# Mutations in a minibinder against a hemerythrin-like domain-containing protein

The target is a hemerythrin-like domain-containing protein from Geodermatophilaceae.

Target sequence: MKADEVLIAHHDVLRGLLRDLVETTEAQADRREELRDRFLREIEIHAQIEDELFYPAVPDVSPLLALAHAEHRQIDDQVATVMRMDVTDPEFRTEVRMLEQTVRHHTMEEEQRMFPQSHALGEERLDELGEQLRARQRELTASGGMRLMIRLKRATLRLTKA

Starting binder sequence: KLTEDEALEEFEAYLEYMSELGKEKAEKFFDAYEKLAKNSPNYEEAYKELLKEYEEFLSYIFEIKNKLWKEIRRRI

The predicted pose of the binder on its target:
Amino acid sequence: MKADEVLIAHHDVLRGLLRDLVETTEAQADRREELRDRFLREIEIHAQIEDELFYPAVPDVSPLLALAHAEHRQIDDQVATVMRMDVTDPEFRTEVRMLEQTVRHHTMEEEQRMFPQSHALGEERLDELGEQLRARQRELTASGGMRLMIRLKRATLRLTKA
Amino acid sequence: KLTEDEALEEFEAYLEYMSELGKEKAEKFFDAYEKLAKNSPNYEEAYKELLKEYEEFLSYIFEIKNKLWKEIRRRI
Repeated sequence: MKADEVLIAHHDVLRGLLRDLVETTEAQADRREELRDRFLREIEIHAQIEDELFYPAVPDVSPLLALAHAEHRQIDDQVATVMRMDVTDPEFRTEVRMLEQTVRHHTMEEEQRMFPQSHALGEERLDELGEQLRARQRELTASGGMRLMIRLKRATLRLTKA
Repeated sequence: KLTEDEALEEFEAYLEYMSELGKEKAEKFFDAYEKLAKNSPNYEEAYKELLKEYEEFLSYIFEIKNKLWKEIRRRI
């Protein structure tokens, strides 16, 4: 699978998790917490494989990389707010819908502008990079270090005020 | 005071506007970049300055976006 296709598939997972989260009710508090935690894990894994493998490999992306990082800062602020909220807060769903809008705009911007630039690598290199991304994704998913980092991030967010 | 749907529509409109501004500025950056002479004695310094200006613009735009998001939250 080519590198851009691997990343697009992961964007679909992220957008799908947020859509599922929007569709929950206050009565589904345990499911809301599960989906929010899965989203946090997947977005952290996604950002890490992009930074380690994809962005360094694609030529001539410095301005698009600057844009992507600025969009990641906005997403991080909105994720922090969602992580601090009680899932039964009456404004929880609205905040998740705003996060969904932001993630949709960011991921579509990458798919329309940055990812086509990766085609300059050629088909064989793009396939090799795709296998590296999938292997790293599996490694981080299984990683105790990633799980610890996510737990520390959650604890830090709960100690800070909104 | 905004309803939920009004807040989401307003936020979407701002997301679209900021995306278009970022795209326009990136096009100007790429146009200026293509005109840099690789053999000029100033090439590295000129490229770094061009990228710095673009990064400062993006910082400014995303500060505005963050302030808008916070303001919309208050009006719900």

All structures and effects described here are model predictions, plausible but untested by experiment.

## Round 1

The starting binder receives E12→P, L15→M, S59→M and F62→A. E12 forms a salt bridge with target R104 and a hydrogen bond with H105, while L15 rests on Q101 and H105. In the second helix, S59 has no stable contact, and F62 covers target L67, A70, E71 and Q74.

The combination is computed to be unfavorable, and the model cannot place the variant reliably. Proline may disrupt the first helix and alanine gives up a broad aromatic surface, but their effects cannot be separated.

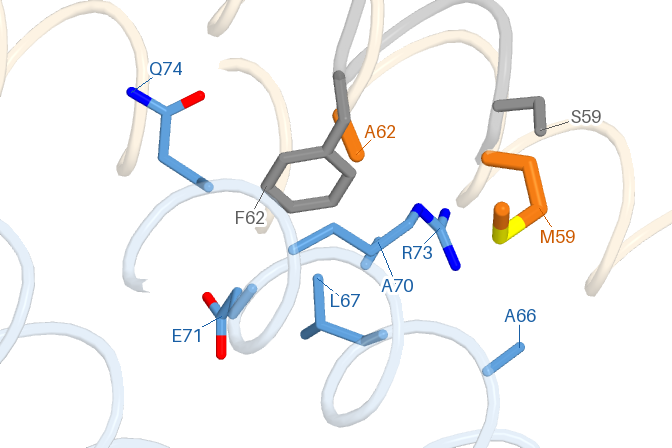
Binder F62→A and S59→M near target L67, A70, E71 and Q74, with old side chains gray, new ones orange and target residues blue. Dashes in these pictures mark polar contacts in a single prediction; the text counts only contacts that most of the models share.

## Round 2

This round combines E4→Q, A7→M, L15→A and A26→R in the first helix. E4 pairs with target R93 and R97 and hydrogen-bonds to T94, and L15 contacts Q101 and H105. A7 has no lasting contact, and A26 grazes target R113.

These mutations are computed to be unfavorable, leaving the binding mode uncertain. Neutralizing E4 or adding a positive charge near target R113 could contribute.

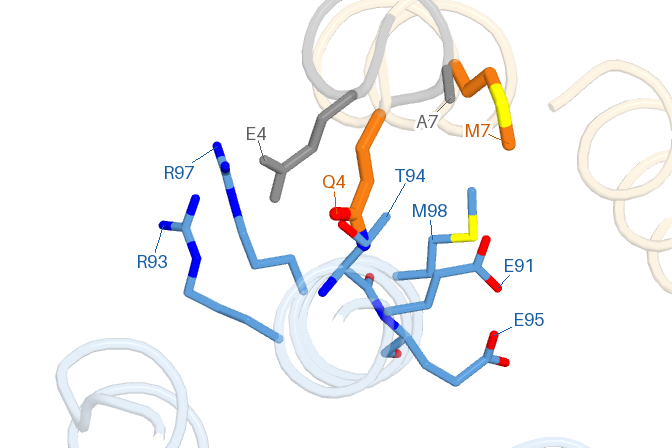
Binder E4→Q and A7→M near target R93, T94 and R97, superimposed on the earlier pose.

## Round 3

Y47→W alters a second-helix residue that only brushes target S62.

The substitution is computed to be unfavorable, with no dependable placement. Such a marginal contact does not explain the result, although the larger ring might disturb the binder's own packing.

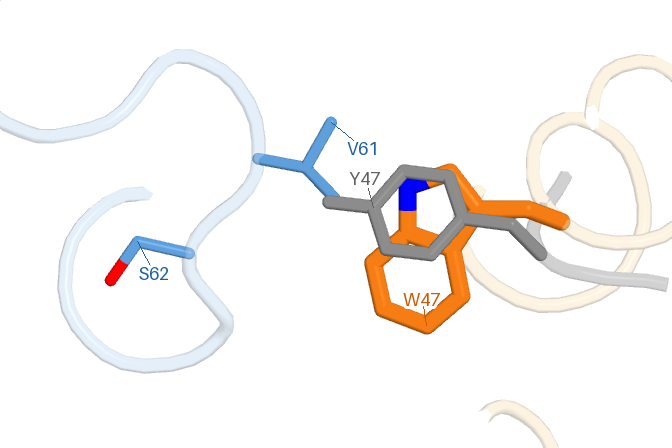
Binder Y47→W beside target V61 and S62.

## Round 4

K65→F replaces a second-helix lysine that makes minimal contact with target Q74.

This mutation is computed to be strongly favorable, and the variant becomes the current lead. F65 packs against Q74, binder N66 gains a hydrogen bond to the same residue, and binder I76 reaches target E91. The first helix loses some polar contacts, including the salt bridge from E12 to target R104. A rigid ring probably covers the glutamine better than a flexible, charged lysine does.

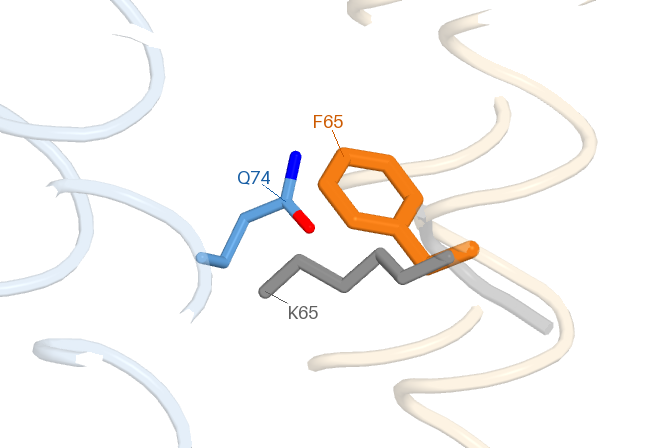
Binder K65→F beside target Q74.

## Round 5

L8→I, K23→I and F62→Y are introduced together. In the current lead, L8 lies against target R97 and Q101, K23 skims E109 and R113, and F62 contacts L67, A70 and E71.

The set is computed to be favorable and is carried forward. I8 sits on target R97 and M98, and I23 on R113. Y62 stays against target A70 and E71 and adds a hydrogen bond to E71, while binder E12 gains one to Q101. The tyrosine hydroxyl and the removal of a positive charge near R113 may both help, though neither is tested alone.

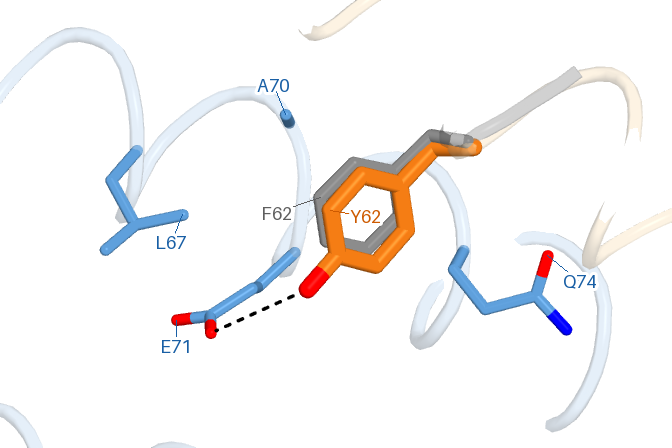
Binder F62→Y with target L67, A70, E71 and Q74.

## Round 6

E4→K reverses the charge of a residue that touches target T94 and forms salt bridges with R93 and R97.

The reversal is computed to be highly unfavorable, and no reliable complex emerges. Lysine likely replaces attraction to the arginines with repulsion.

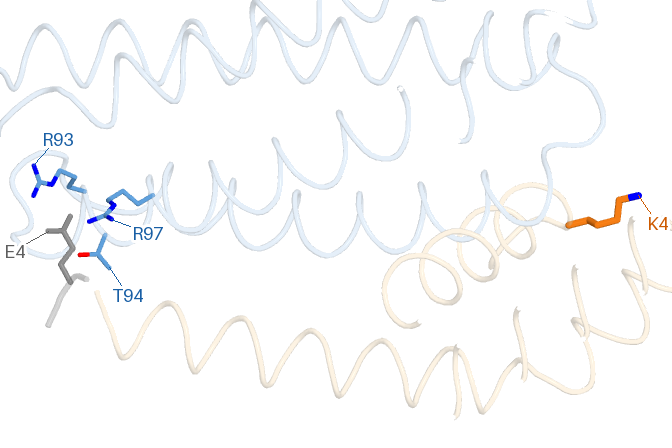
Binder E4→K near target R93, T94 and R97, overlaid on the earlier pose.

## Round 7

Y54→L exchanges the ring lying on target P63 and A66 for a branched aliphatic side chain.

The exchange is computed to be markedly unfavorable, with the binder's position unresolved. Aromatic rings stack well on proline, so hydrophobicity alone may be insufficient here.

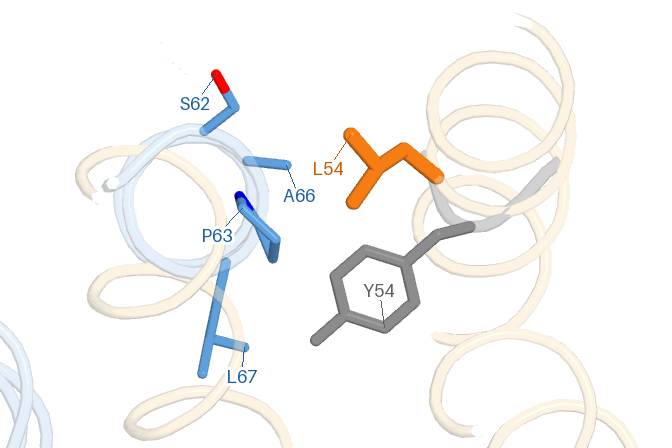
Binder Y54→L near target P63 and A66, superimposed on the earlier pose.

## Round 8

The mutations are D5→E, I8→Q and F11→Y. D5 forms a salt bridge with target R97, I8 contacts R97 and M98, and F11 covers M98 and Q101.

Together they are computed to be strongly unfavorable. Y11 gains hydrogen bonds to target Q78 and T102, and the Q8 backbone gains one to Q101. However, Q8 leaves M98, E5 has no stable partner, and binder E4 loses its salt bridge to R93. The new hydrogen bonds apparently fail to offset the lost packing and charge pairing.

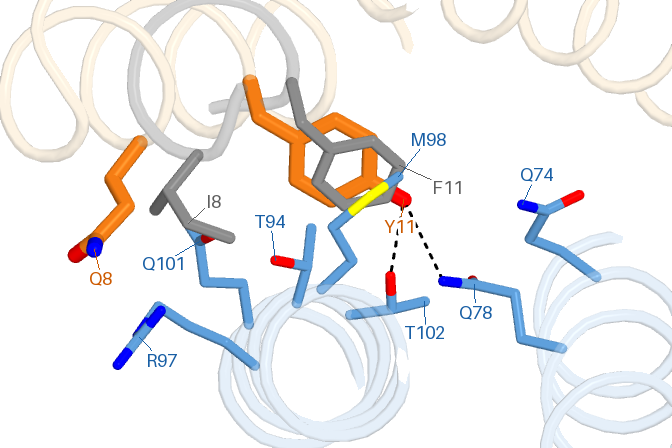
Binder F11→Y and I8→Q with target Q78, R97, M98, Q101 and T102.

## Round 9

I8→M, F11→K and W69→F change residues that all touch target M98. I8 also contacts R97, and F11 contacts Q101. W69 spans target D77, Q78, T81 and E95, hydrogen-bonding to the last.

This variant is computed to be very unfavorable and has no well-defined binding mode. Lysine puts a charge beside the nonpolar methionine, and phenylalanine lacks tryptophan's breadth and hydrogen-bond donor; either could matter.

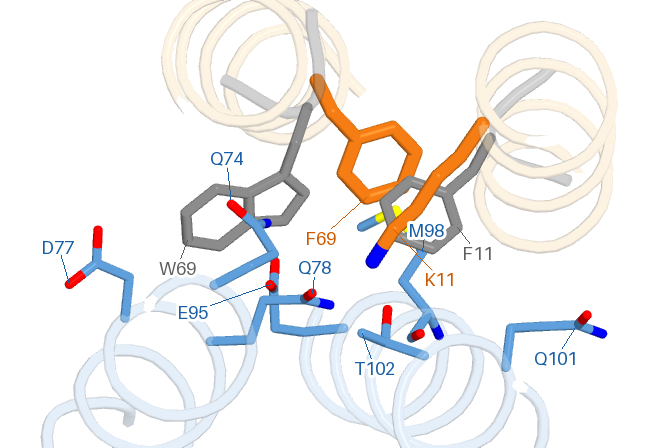
Binder W69→F and F11→K around target Q78, E95, M98 and Q101, overlaid on the earlier pose.

## Round 10

L58→V, F65→I and I72→E all fall in the second helix. L58 rests on target A66 and L67, F65 rests on Q74, and I72 lightly touches M98.

Their joint effect is computed to be strongly unfavorable, and the placement becomes unreliable. Possible causes include valine's shorter reach, loss of the ring at 65, and a new acid near target M98 and E95.

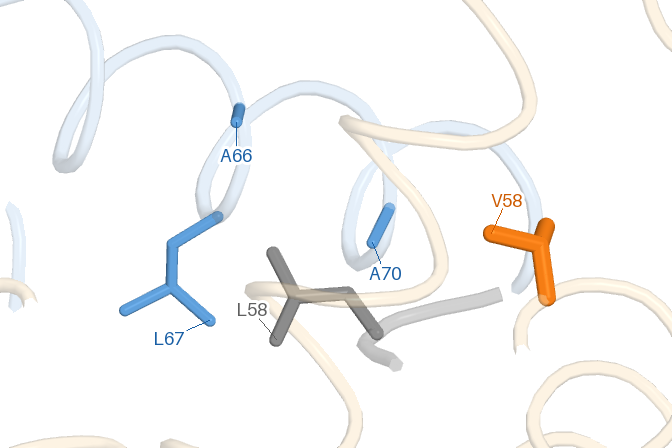
Binder L58→V near target A66, L67 and A70, superimposed on the earlier pose.

## Round 11

This round tests S19→G, L51→Q and R73→K. S19 hydrogen-bonds to target H105 and E109, L51 contacts S62, and R73 forms a salt bridge with E95.

The result is computed to be unfavorable. K73 preserves the salt bridge and also packs against target E95 and M98, but G19 keeps only faint contacts and Q51 has no persistent partner. Those losses, along with glycine's poor helix propensity, offer a likely explanation.

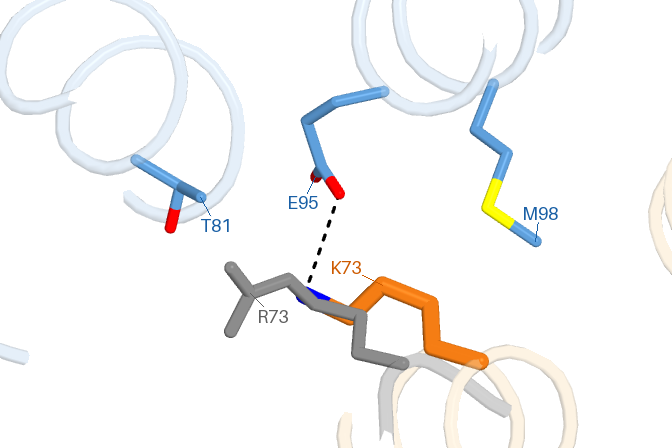
Binder R73→K with target T81, E95 and M98.

## Round 12

Y54→D puts a short acidic side chain in place of the ring on target P63 and A66.

Aspartate is computed to be highly unfavorable, yielding no trustworthy pose. Taken with the leucine variant, this suggests that the nonpolar patch favors tyrosine's size and flat shape.

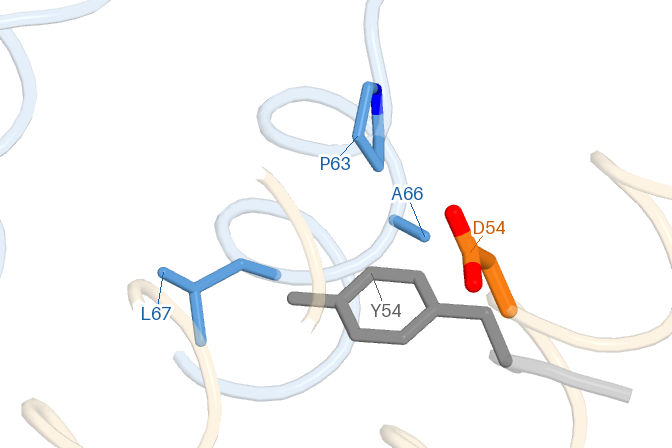
Binder Y54→D beside target P63, A66 and L67.

## Round 13

I8→A, F11→M, S19→E and L58→I are combined. I8 and F11 flank target M98, S19 hydrogen-bonds to H105 and E109, and L58 lies on A66 and L67.

The group is computed to be strongly unfavorable, and the model finds no convincing arrangement. Reduced coverage of M98 and repulsion between binder E19 and target E109 are plausible contributors.

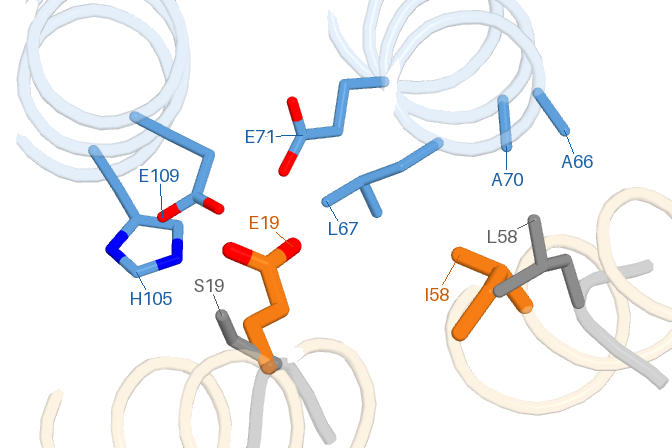
Binder S19→E and L58→I near target A66, L67, H105 and E109.

## Round 14

The mutations are L15→Q, G22→A, A26→L and I72→V. L15 contacts target Q101 and H105, G22 and A26 have no regular partners, and I72 grazes M98.

This combination is computed to be favorable and becomes the current lead. Q15 retains the packing and adds a hydrogen bond to target Q101, while L26 reaches P63. A22 brushes target L67, and V72 still only grazes M98. Binder E12 and S19 lose their hydrogen bonds to Q101 and E109, respectively, and Y54 leaves A66. The gain may reflect a better polar match at 15, added coverage of P63, or helix stabilization by alanine.

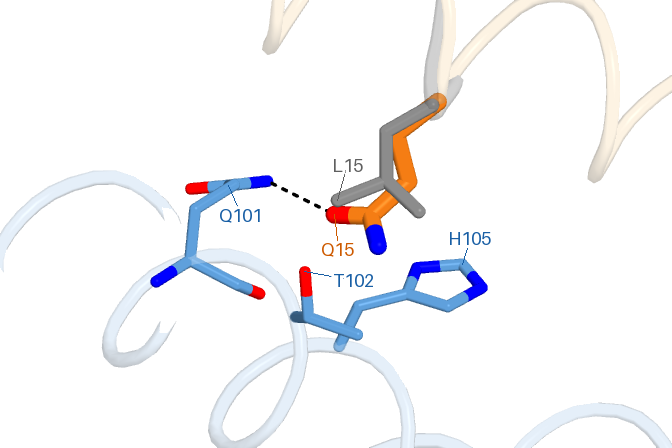
Binder L15→Q with target Q101, T102 and H105.

## Round 15

E4→K is now combined with F11→M, Y47→F and L51→V. E4 pairs with target R93 and R97, F11 covers M98 and Q101, Y47 hydrogen-bonds to D60, and L51 contacts S62 and P63.

The overall change is computed to be very unfavorable. In a shifted pose, K4 pairs with target E91 instead, and M11 retains only M98. F47 touches target S62 but cannot hydrogen-bond to D60, and V51 loses P63. Given round 6, the charge reversal probably contributes despite its new salt bridge.

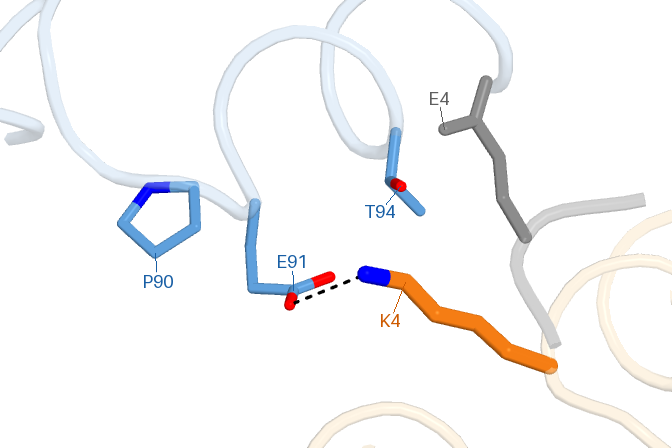
Binder E4→K near target P90, E91 and T94, with the previous binder overlaid on the new pose.

## Round 16

L58→N, I61→F and W69→Y modify the second helix. L58 lies on target A66 and L67, and I61 has no consistent contact. W69 covers target D77, Q78, T81, E95 and M98, with a hydrogen bond to E95.

These substitutions are computed to be strongly unfavorable. Y69 keeps the hydrogen bond but loses D77 and T81. N58 leaves its nonpolar partners to hydrogen-bond with target R73, and F61 just reaches A70. Binder F29 and L51 also lose target P63, so diminished packing is a likely cause.

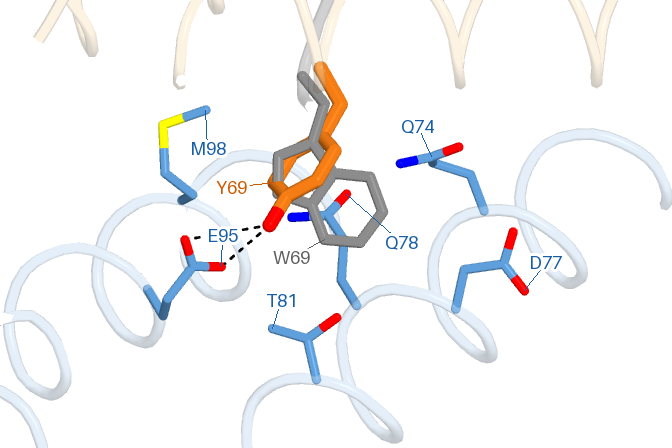
Binder W69→Y with target D77, Q78, T81, E95 and M98.

## Final design and target preferences

The best design comes from round 14 and carries L8→I, L15→Q, G22→A, K23→I, A26→L, F62→Y, K65→F and I72→V. Relative to the start, it is computed to be strongly favorable, with a confidently modelled interface.

Final binder sequence: KLTEDEAIEEFEAYQEYMSELAIEKLEKFFDAYEKLAKNSPNYEEAYKELLKEYEEFLSYIYEIFNKLWKEVRRRI

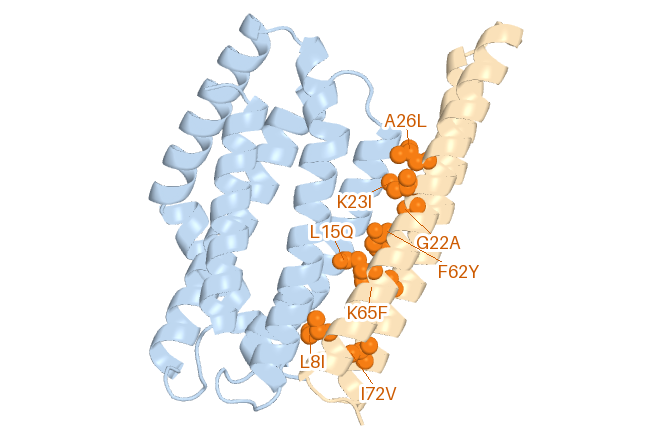
The final complex, with the target pale blue, the binder pale orange and side chains that differ from the start as orange spheres.

The predictions favor an extended packing surface supported by matched charges. Single mutations give the clearest evidence: the binder benefits from glutamate at 4 against target R93 and R97, tyrosine at 54 on P63, and phenylalanine at 65 on Q74. Tyrosine is also preferred to tryptophan at 47, where it hydrogen-bonds to target D60 in the final model.

Evidence elsewhere comes from grouped mutations and modelled contacts. It favors nonpolar binder residues around target M98 (I8, F11), P63 (L26, F29, F30, L51) and A66 and L67 (L58), with the broad W69 ring reaching from target D77 to E95. Binder Q15, S19 and Y62 supply hydrogen bonds to target Q101, H105 and E71, respectively, while binder D5 and R73 pair with target R97 and E95.

The predictions argue against a positive charge at binder position 4, leucine or aspartate at 54, and, more tentatively, smaller or more polar side chains at 8, 11, 51, 58 and 69. New hydrogen bonds appear most useful when the existing packing is preserved.